# Designing a minibinder against the heme-degrading monooxygenase IsdG

Target, bacterial IsdG: MFVALSRFTVANDMHDAVREAFRARPHLVDRVPGFVRMEVLRPQGCPEEFWLMTWWSDETSFDAWHRSHAYHDSHGGIPKGLKLVPGSTEIRRLERIAE

Starting binder: NDDEGSYAARALLAIVLLAEGKEDEAVRLMKSVMSEIDEAGDESDDALVAGHVSAVNFPEYIRPNQ

Predicted starting complex, target first:
């Protein structure tokens, strides 16, 4: 059992929009081979900070989608609006050692 | 570094757009972010978090033929 943990802190008052986006997700992630489950957490009292945790059957399953790049459309588009606190973005790769 | 619209920030914006019903904008943004990461060979935490967000919310956009 492999676990990926991403942490990030939203800087520009978009944290409620991010929370609602995670709550409204289409639940189609079960189509990703090897996916087990996900949880999105925040520290109590810290509405801007998010912990995205996902469980996978193995690390290879987690990495497999990264190798599936098939498009190279170069469309101009400058994204706006969402900012993260500098230095707040981190991912950890974890193995389950007990339950 | 996060002042210029980091990969993770753009990926999170894409899921916000998707939740707002702006699917075409969300798909275009996420594809652009993931393409830039791949072309740069970027393995930073910023790039990996963007990929993590993409994998959970946009599996069809990362290779639905699996």
């Amino acid at each position: 059992m492999f676990v990926a943990l991403s942490r990030f802190t939203v800087a520009n008052d978009m944290h409620d929009a991010v929370r609602e986006a995670f709550r409204a997700r289409p639940h189609l992630v079960d189509r990703v081979p090897g996916f087990v489950r996900m949880e999105v957490l925040r520290p109590q009292g810290c509405p801007e900070e998010f912990w995205l945790m996902t469980w996978w059957s193995d690390e290879t399953s987690f990495d497999a989608w990264h190798r599936s790049h098939a498009y190279h459309d170069s469309h101009g588009g400058i994204p706006k609006g969402l900012k993260l606190v500098p230095g707040s973005t981190e991912i950890r790769r974890l193995e389950r050692i007990a339950e | 570094n996060d002042d210029e619209g980091s990969y993770a920030a753009r990926a999170l914006l894409a899921i916000v757009l998707l939740a707002e019903g702006k699917e075409d904008e969300a798909v275009r943004l996420m594809k652009s972010v993931m393409s830039e990461i791949d072309e740069a060979g970027d393995e930073s935490d910023d790039a990996l978090v963007a990929g993590h967000v993409s994998a959970v919310n946009f599996p069809e956009y990362i290779r639905p033929n699996q």

All structures and binding outcomes described here are computed predictions, and none comes from an experiment.

## Round 1: R28Y and H52Y

Binder R28 grazes target H75. Binder H52, in helix 3, packs against target A4, S6, L52, T54, F62 and I91 and hydrogen-bonds to S6 and T54. The changes are predicted to be very harmful and are dropped. No reliable bound arrangement emerges. Tyrosine probably overfills the histidine's site and cannot reproduce its hydrogen bonds, although R28Y may contribute.

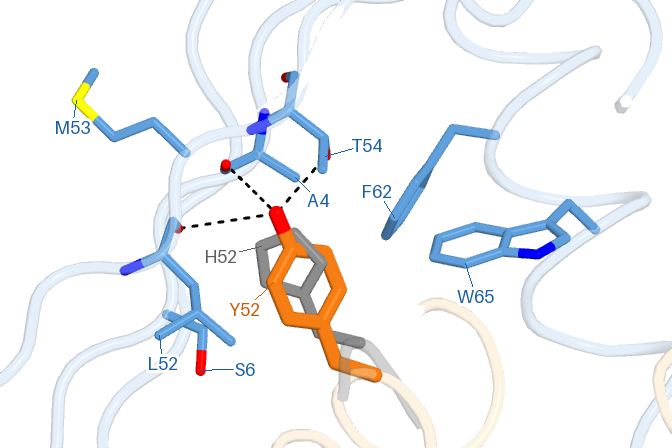
H52Y near target S6, T54 and F62, with the old side chain in gray, the new one in orange and target residues in blue. In every panel, a dashed line is a polar contact in that particular model; the text goes by what most predictions agree on, which may be fewer bonds.

## Round 2: I15M, L48S and H52G

Binder I15 rests on target A21 and F22, binder L48 rests on target I91, and H52 sits against the target's strands. This set is also predicted to be very harmful, so the starting design stays. The binder's placement becomes uncertain. Glycine removes the histidine side chain and serine gives up a hydrophobic contact, so either could weaken helix 3's hold.

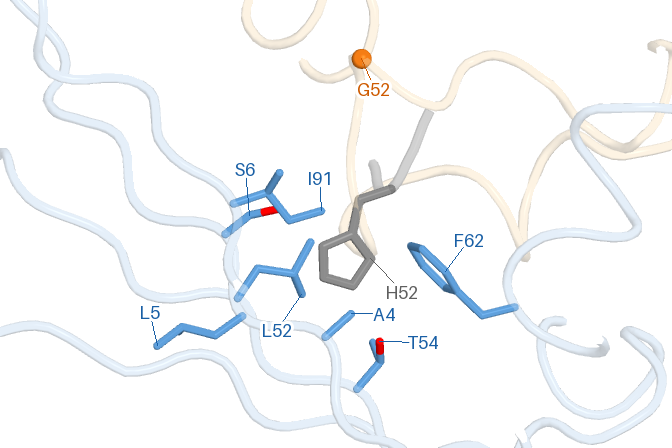
H52G near target S6, T54 and I91, with the variant laid onto the earlier design's pose.

## Round 3: N57F

Binder N57, in helix 3, makes only glancing contact with target F22, R25 and P26. The change is predicted to be helpful and enters the best design so far. F57 packs against all of these and target A21. Its ring likely fills a largely nonpolar patch that the small, polar asparagine leaves open.

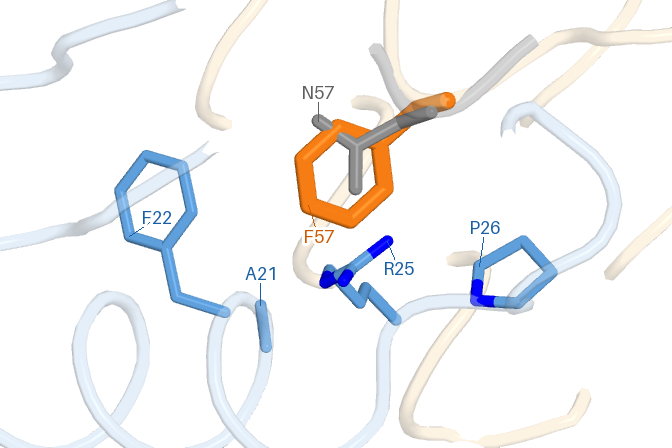
N57F beside target A21, F22, R25 and P26.

## Round 4: I62T

Binder I62, in the C-terminal loop, brushes target W65. Threonine is predicted to be harmless, but brings no clear gain and is not kept. It hydrogen-bonds to the backbone of target W65, while binder A55 gains contact with target H66. The new bond may merely replace one with water.

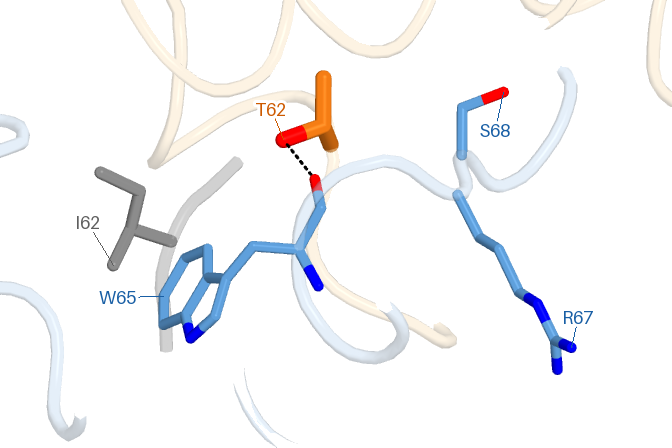
I62T near target W65, R67 and S68, with the old binder laid onto the new pose.

## Round 5: A9I, S32G and S35M

Binder A9, in helix 1, packs on target L82 and L84. In helix 2, binder S32 skims target S74 and binder S35 lies against target Y71. Together the changes are predicted to be harmful and are discarded. I9 keeps the same partners, G32 has no stable contact, and M35 shifts to target H72. Crowding at position 9 or a glycine-weakened helix could be responsible.

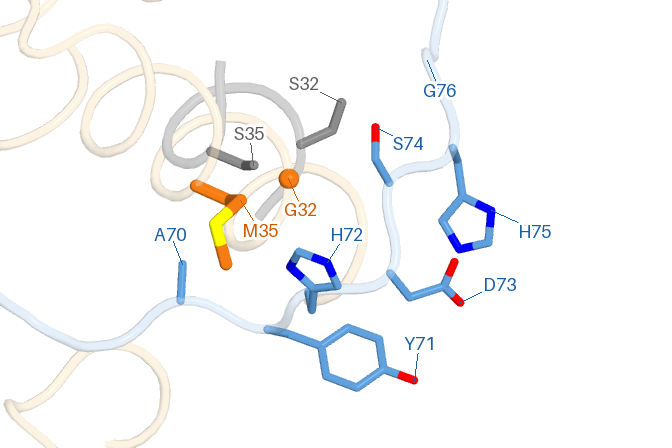
S35M and S32G beside target Y71, H72 and S74.

## Round 6: L13M and L18V

In helix 1, binder L13 lightly touches target M14, P79, K80 and L82, and binder L18 packs on target P26. The pair is predicted to be harmless, leaving the best design so far unchanged. M13 settles against target M14, G81 and L82, while the shorter V18 loses P26. The gain and loss may cancel, or both may be minor.

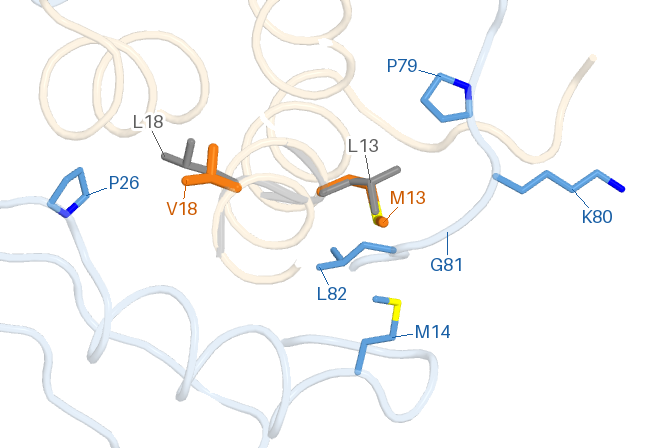
L13M and L18V with target M14, P26, G81 and L82.

## Round 7: A55M, I62L and R63K

Binder A55, in helix 3, packs on target W65, which binder I62 only brushes. Binder R63 has no lasting partner. The combination is predicted to be helpful, and all three changes carry forward. M55 reaches target W56, F62 and W65, L62 meets target S68, and K63 meets target H69. Flexible, nonpolar methionine plausibly suits this aromatic cluster, but its share of the gain is not isolated.

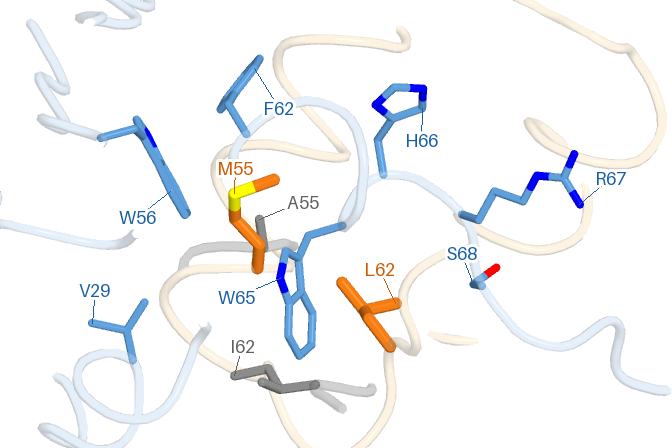
A55M and I62L near target W56, F62, W65 and S68.

## Round 8: D45Y

Binder D45, in helix 3, lies against target E90 and hydrogen-bonds to the backbone of target I91. The change is predicted to be harmless and is not adopted. Y45 packs on both residues without the hydrogen bond, and binder M34 loses target S68. Added packing seems to roughly offset these losses.

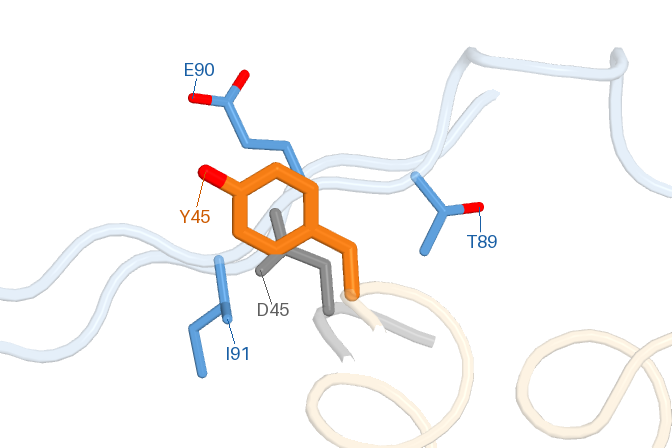
D45Y beside target T89, E90 and I91.

## Round 9: A9F, K31E and V49H

Binder A9 contacts target L82 and L84, and binder K31 grazes target Y71. Binder V49, in helix 3, nestles among target S6, F8, T89, E90 and I91. These changes are predicted to be very harmful and are rejected. The model finds no dependable complex. Rings at positions 9 and 49 may be too bulky for these close-packed sites, though the charge reversal at 31 cannot be excluded.

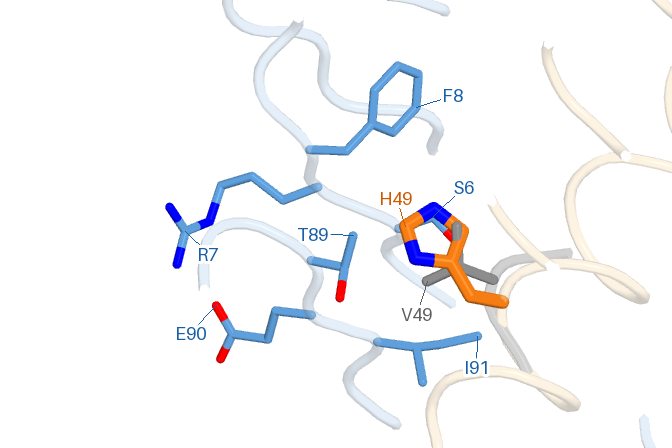
V49H among target S6, F8, T89, E90 and I91.

## Round 10: D3Y, L18T and F57P

Binder D3, in the N-terminal loop, has no steady contact. Binder L18 touches target P26, and binder F57 covers target A21, F22, R25 and P26. The set is predicted to be very harmful and is dropped. Y3 just reaches target L84, T18 loses contact, and P57 retains only P26. Because losing L18's contact is tolerated in round 6, F57P is the likeliest cause: it removes a useful ring and may distort helix 3.

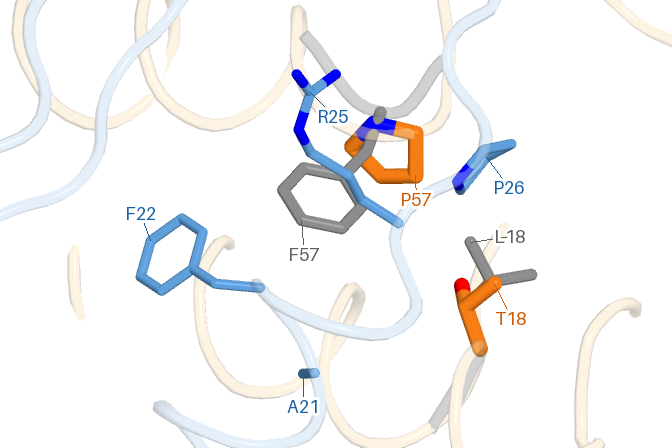
F57P and L18T near target A21, F22, R25 and P26.

## Round 11: V53Q, K63D and N65D

Binder V53, in helix 3, skims target L52. In the C-terminal loop, binder K63 packs on target H69 and binder N65 brushes target A64 and R67. The changes are predicted to be harmful and are not kept. Q53 reaches target F8, but D63 makes only faint contact and D65 no steady contact. Binder L12 also loses target L84, and binder I15 loses target A21 and F22. A loosened loop and a shifted helix 1 may both matter.

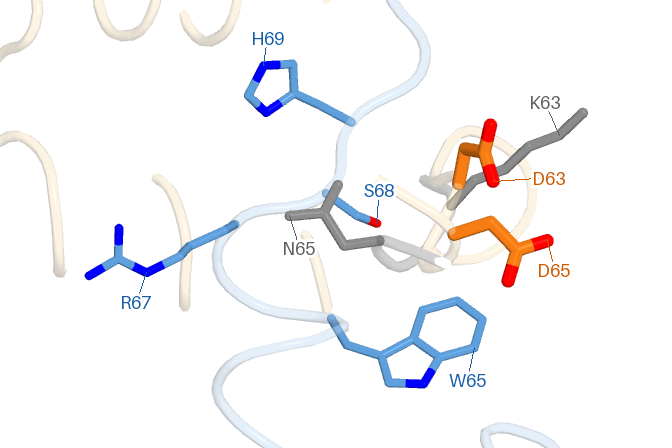
K63D and N65D near target R67, S68 and H69.

## Round 12: L18P, Y61K and L62A

Binder L18 rests on target P26, binder Y61 grazes target H69, and binder L62 packs on target S68. This combination is predicted to be harmful, so the best design so far stands. P18 loses contact, K61 skims target R67, and A62 moves to target W65. Proline may disrupt helix 1, which would fit binder A19 losing target A21.

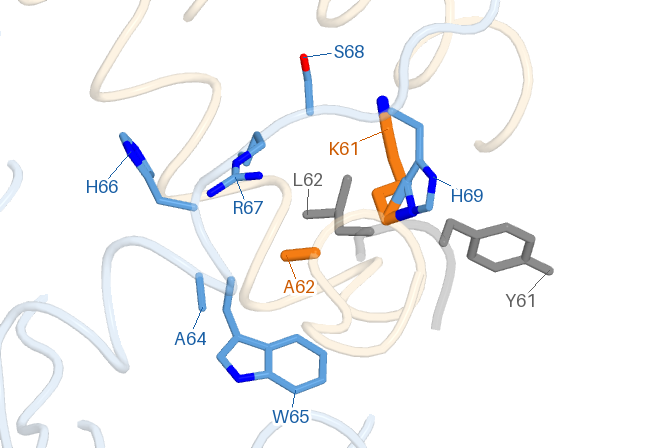
L62A and Y61K near target W65, R67, S68 and H69.

## Round 13: A8L and G51K

Binder A8, in helix 1, barely reaches target L84 and T89, while binder G51, in helix 3, has no stable partner. The pair is predicted to be helpful and is carried forward. L8 packs on target F8, L84 and T89, whereas K51 only brushes target H66. Binder D2 gains a salt bridge to target K80, and binder E4 a hydrogen bond to the backbone of target G81, although binder L12 loses some packing. Leucine probably fills a hydrophobic gap, and replacing glycine may steady helix 3.

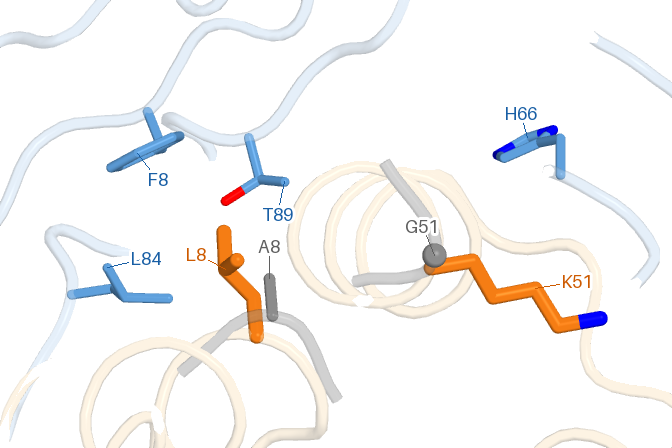
A8L and G51K with target F8, H66, L84 and T89.

## Round 14: D3A

Binder D3 now lies against target L84 and P86. Alanine is predicted to be harmless and is not retained. It keeps P86 and forms a backbone-to-backbone hydrogen bond with L84, while binder D2 loses its salt bridge. The acidic side chain at position 3 appears dispensable.

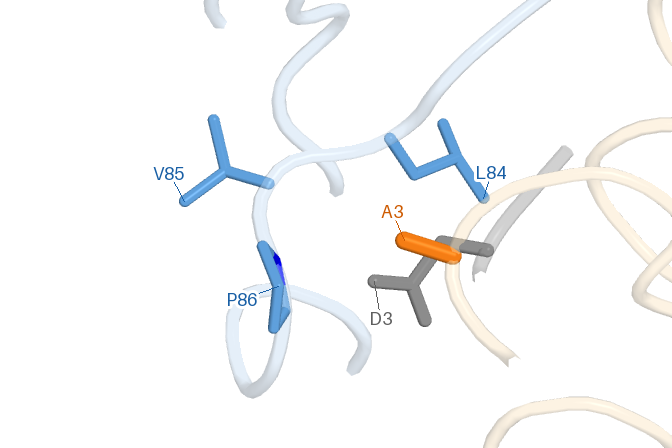
D3A beside target L84, V85 and P86.

## Round 15: E39D and V49I

Binder E39, in helix 2, hydrogen-bonds to target H75 despite lying near the like-charged target D73. Binder V49 packs on target S6, F8, T89, E90 and I91. Though conservative, the changes are predicted to be very harmful and are discarded. D39 loses the hydrogen bond, and I49 loses T89 and E90. Aspartate may be too short and isoleucine too large, but their effects are not separated.

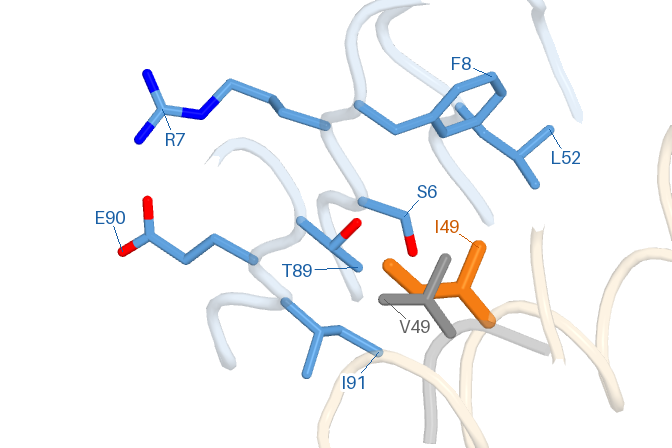
V49I among target S6, F8, T89, E90 and I91.

## Round 16: L8K, A19S and E39F

Binder L8 packs on target F8, L84 and T89, binder A19 touches target A21, and binder E39 bonds to target H75. The set is predicted to be very harmful and is rejected. K8 loses F8, S19 keeps A21, and F39 has no steady contact. A charge in the hydrophobic site and the missing bond to H75 are both plausible causes.

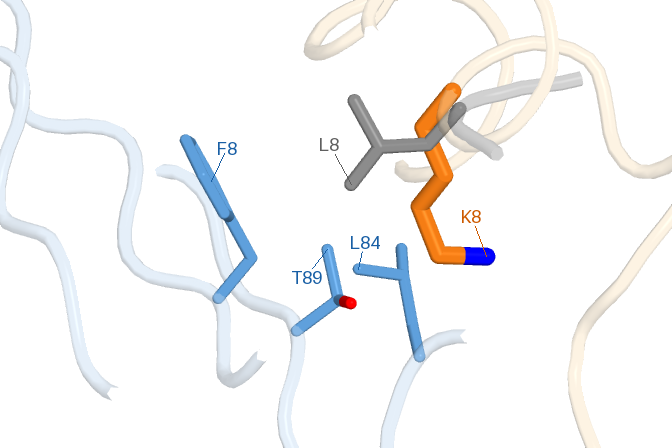
L8K beside target F8, L84 and T89.

## Round 17: E4Q, A19V and E60Y

Binder E4 contacts target K80, G81 and K83, with a hydrogen bond to the G81 backbone. Binder A19 meets target A21, and binder E60 meets target L28. The changes are predicted to be harmful and are dropped. V19 adds target A24 and Y60 keeps L28, but Q4 merely grazes K80, and binder D3 loses its contacts. Removing a negative charge beside the target's lysines may release the N-terminal loop.

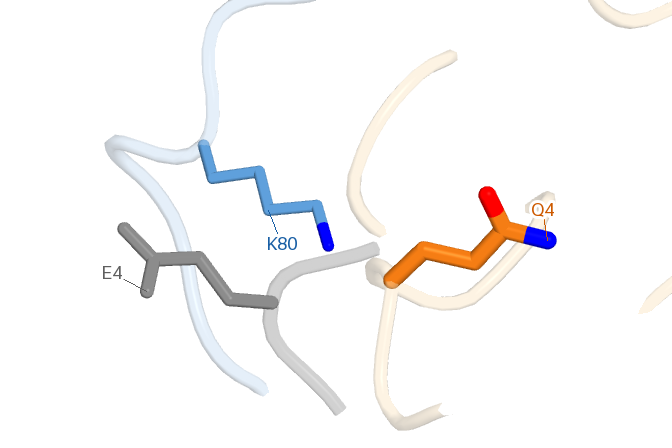
E4Q near target K80, with the old binder laid onto the new pose.

## Round 18: R28L and L29K

In helix 2, binder R28 has no steady contact and binder L29 packs on target P79. The pair is predicted to be very harmful and is not adopted. L28 skims target D73 and H75, K29 loses P79, and the N-terminal loop sheds contacts. Lysine is probably a poor substitute for leucine against the nonpolar proline ring, though R28L may also contribute.

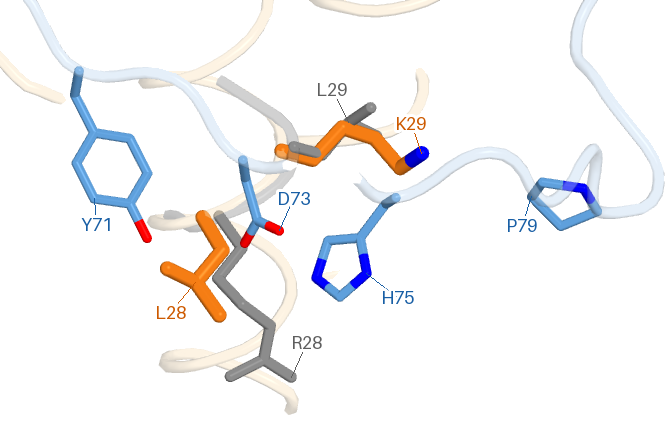
L29K and R28L near target D73, H75 and P79.

## Round 19: N1F and M55Y

Binder N1 has no lasting contact, while binder M55 packs on target W56, F62, W65 and H66. The changes are predicted to be harmful and are not kept. F1 finds no partner, and Y55 gains target V32 but loses F62 and H66. The rigid ring likely fits this cluster less well than methionine.

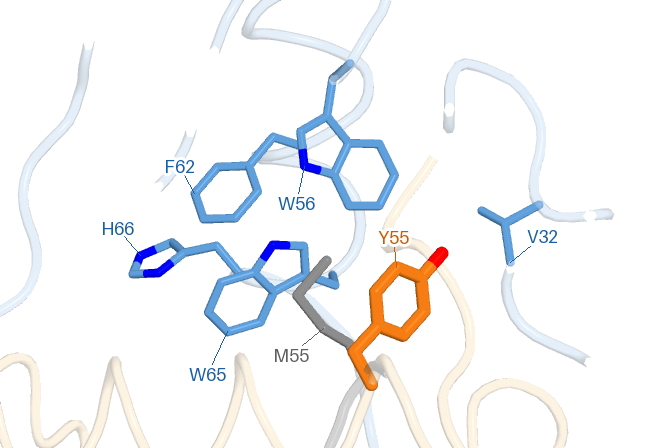
M55Y among target V32, W56, F62, W65 and H66.

## The final design and what the predictions favor

The best design overall comes from round 13 and carries A8L, G51K, A55M, N57F, I62L and R63K. It is predicted to bind far better than the starting design, with a confidently modelled interface.

Final binder: NDDEGSYLARALLAIVLLAEGKEDEAVRLMKSVMSEIDEAGDESDDALVAKHVSMVFFPEYLKPNQ

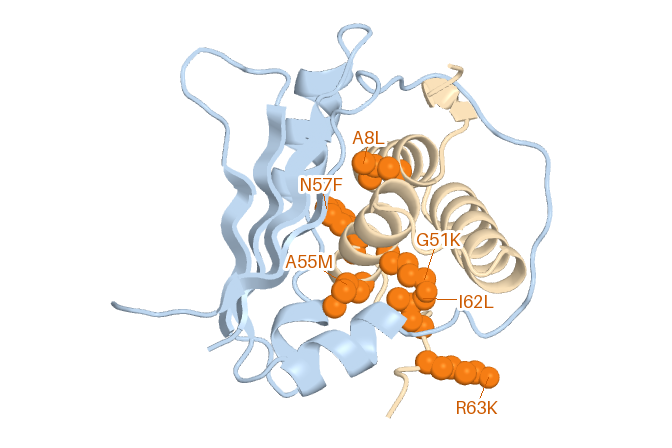
The final complex, with the target in pale blue, the binder in pale orange and side chains that differ from the start as orange spheres.

The predictions favor a close fit between binder helix 3 and the target's strands, with histidine at 52 bonding to target S6 and T54 and a compact valine at 49. The same helix benefits from an aromatic ring at 57, against target A21, F22, R25 and P26, and appears to prefer flexible methionine at 55, among target W56, F62 and W65.

Elsewhere in the binder, they favor leucine at 8 against target F8 and L84, a small residue at 9, and leucine at 29 on target P79. Glutamate appears useful at 4, near target K80 and K83, and at 39, where it reaches target H75. Positions 3, 45 and 62 tolerate the single changes tried.

The predictions argue against enlarging snug residues, placing charges on hydrophobic patches, and introducing proline or glycine into helices. Extra contacts alone do not ensure a predicted gain. Most of these preferences are inferred from grouped changes, and only the benefit of N57F is shown in isolation.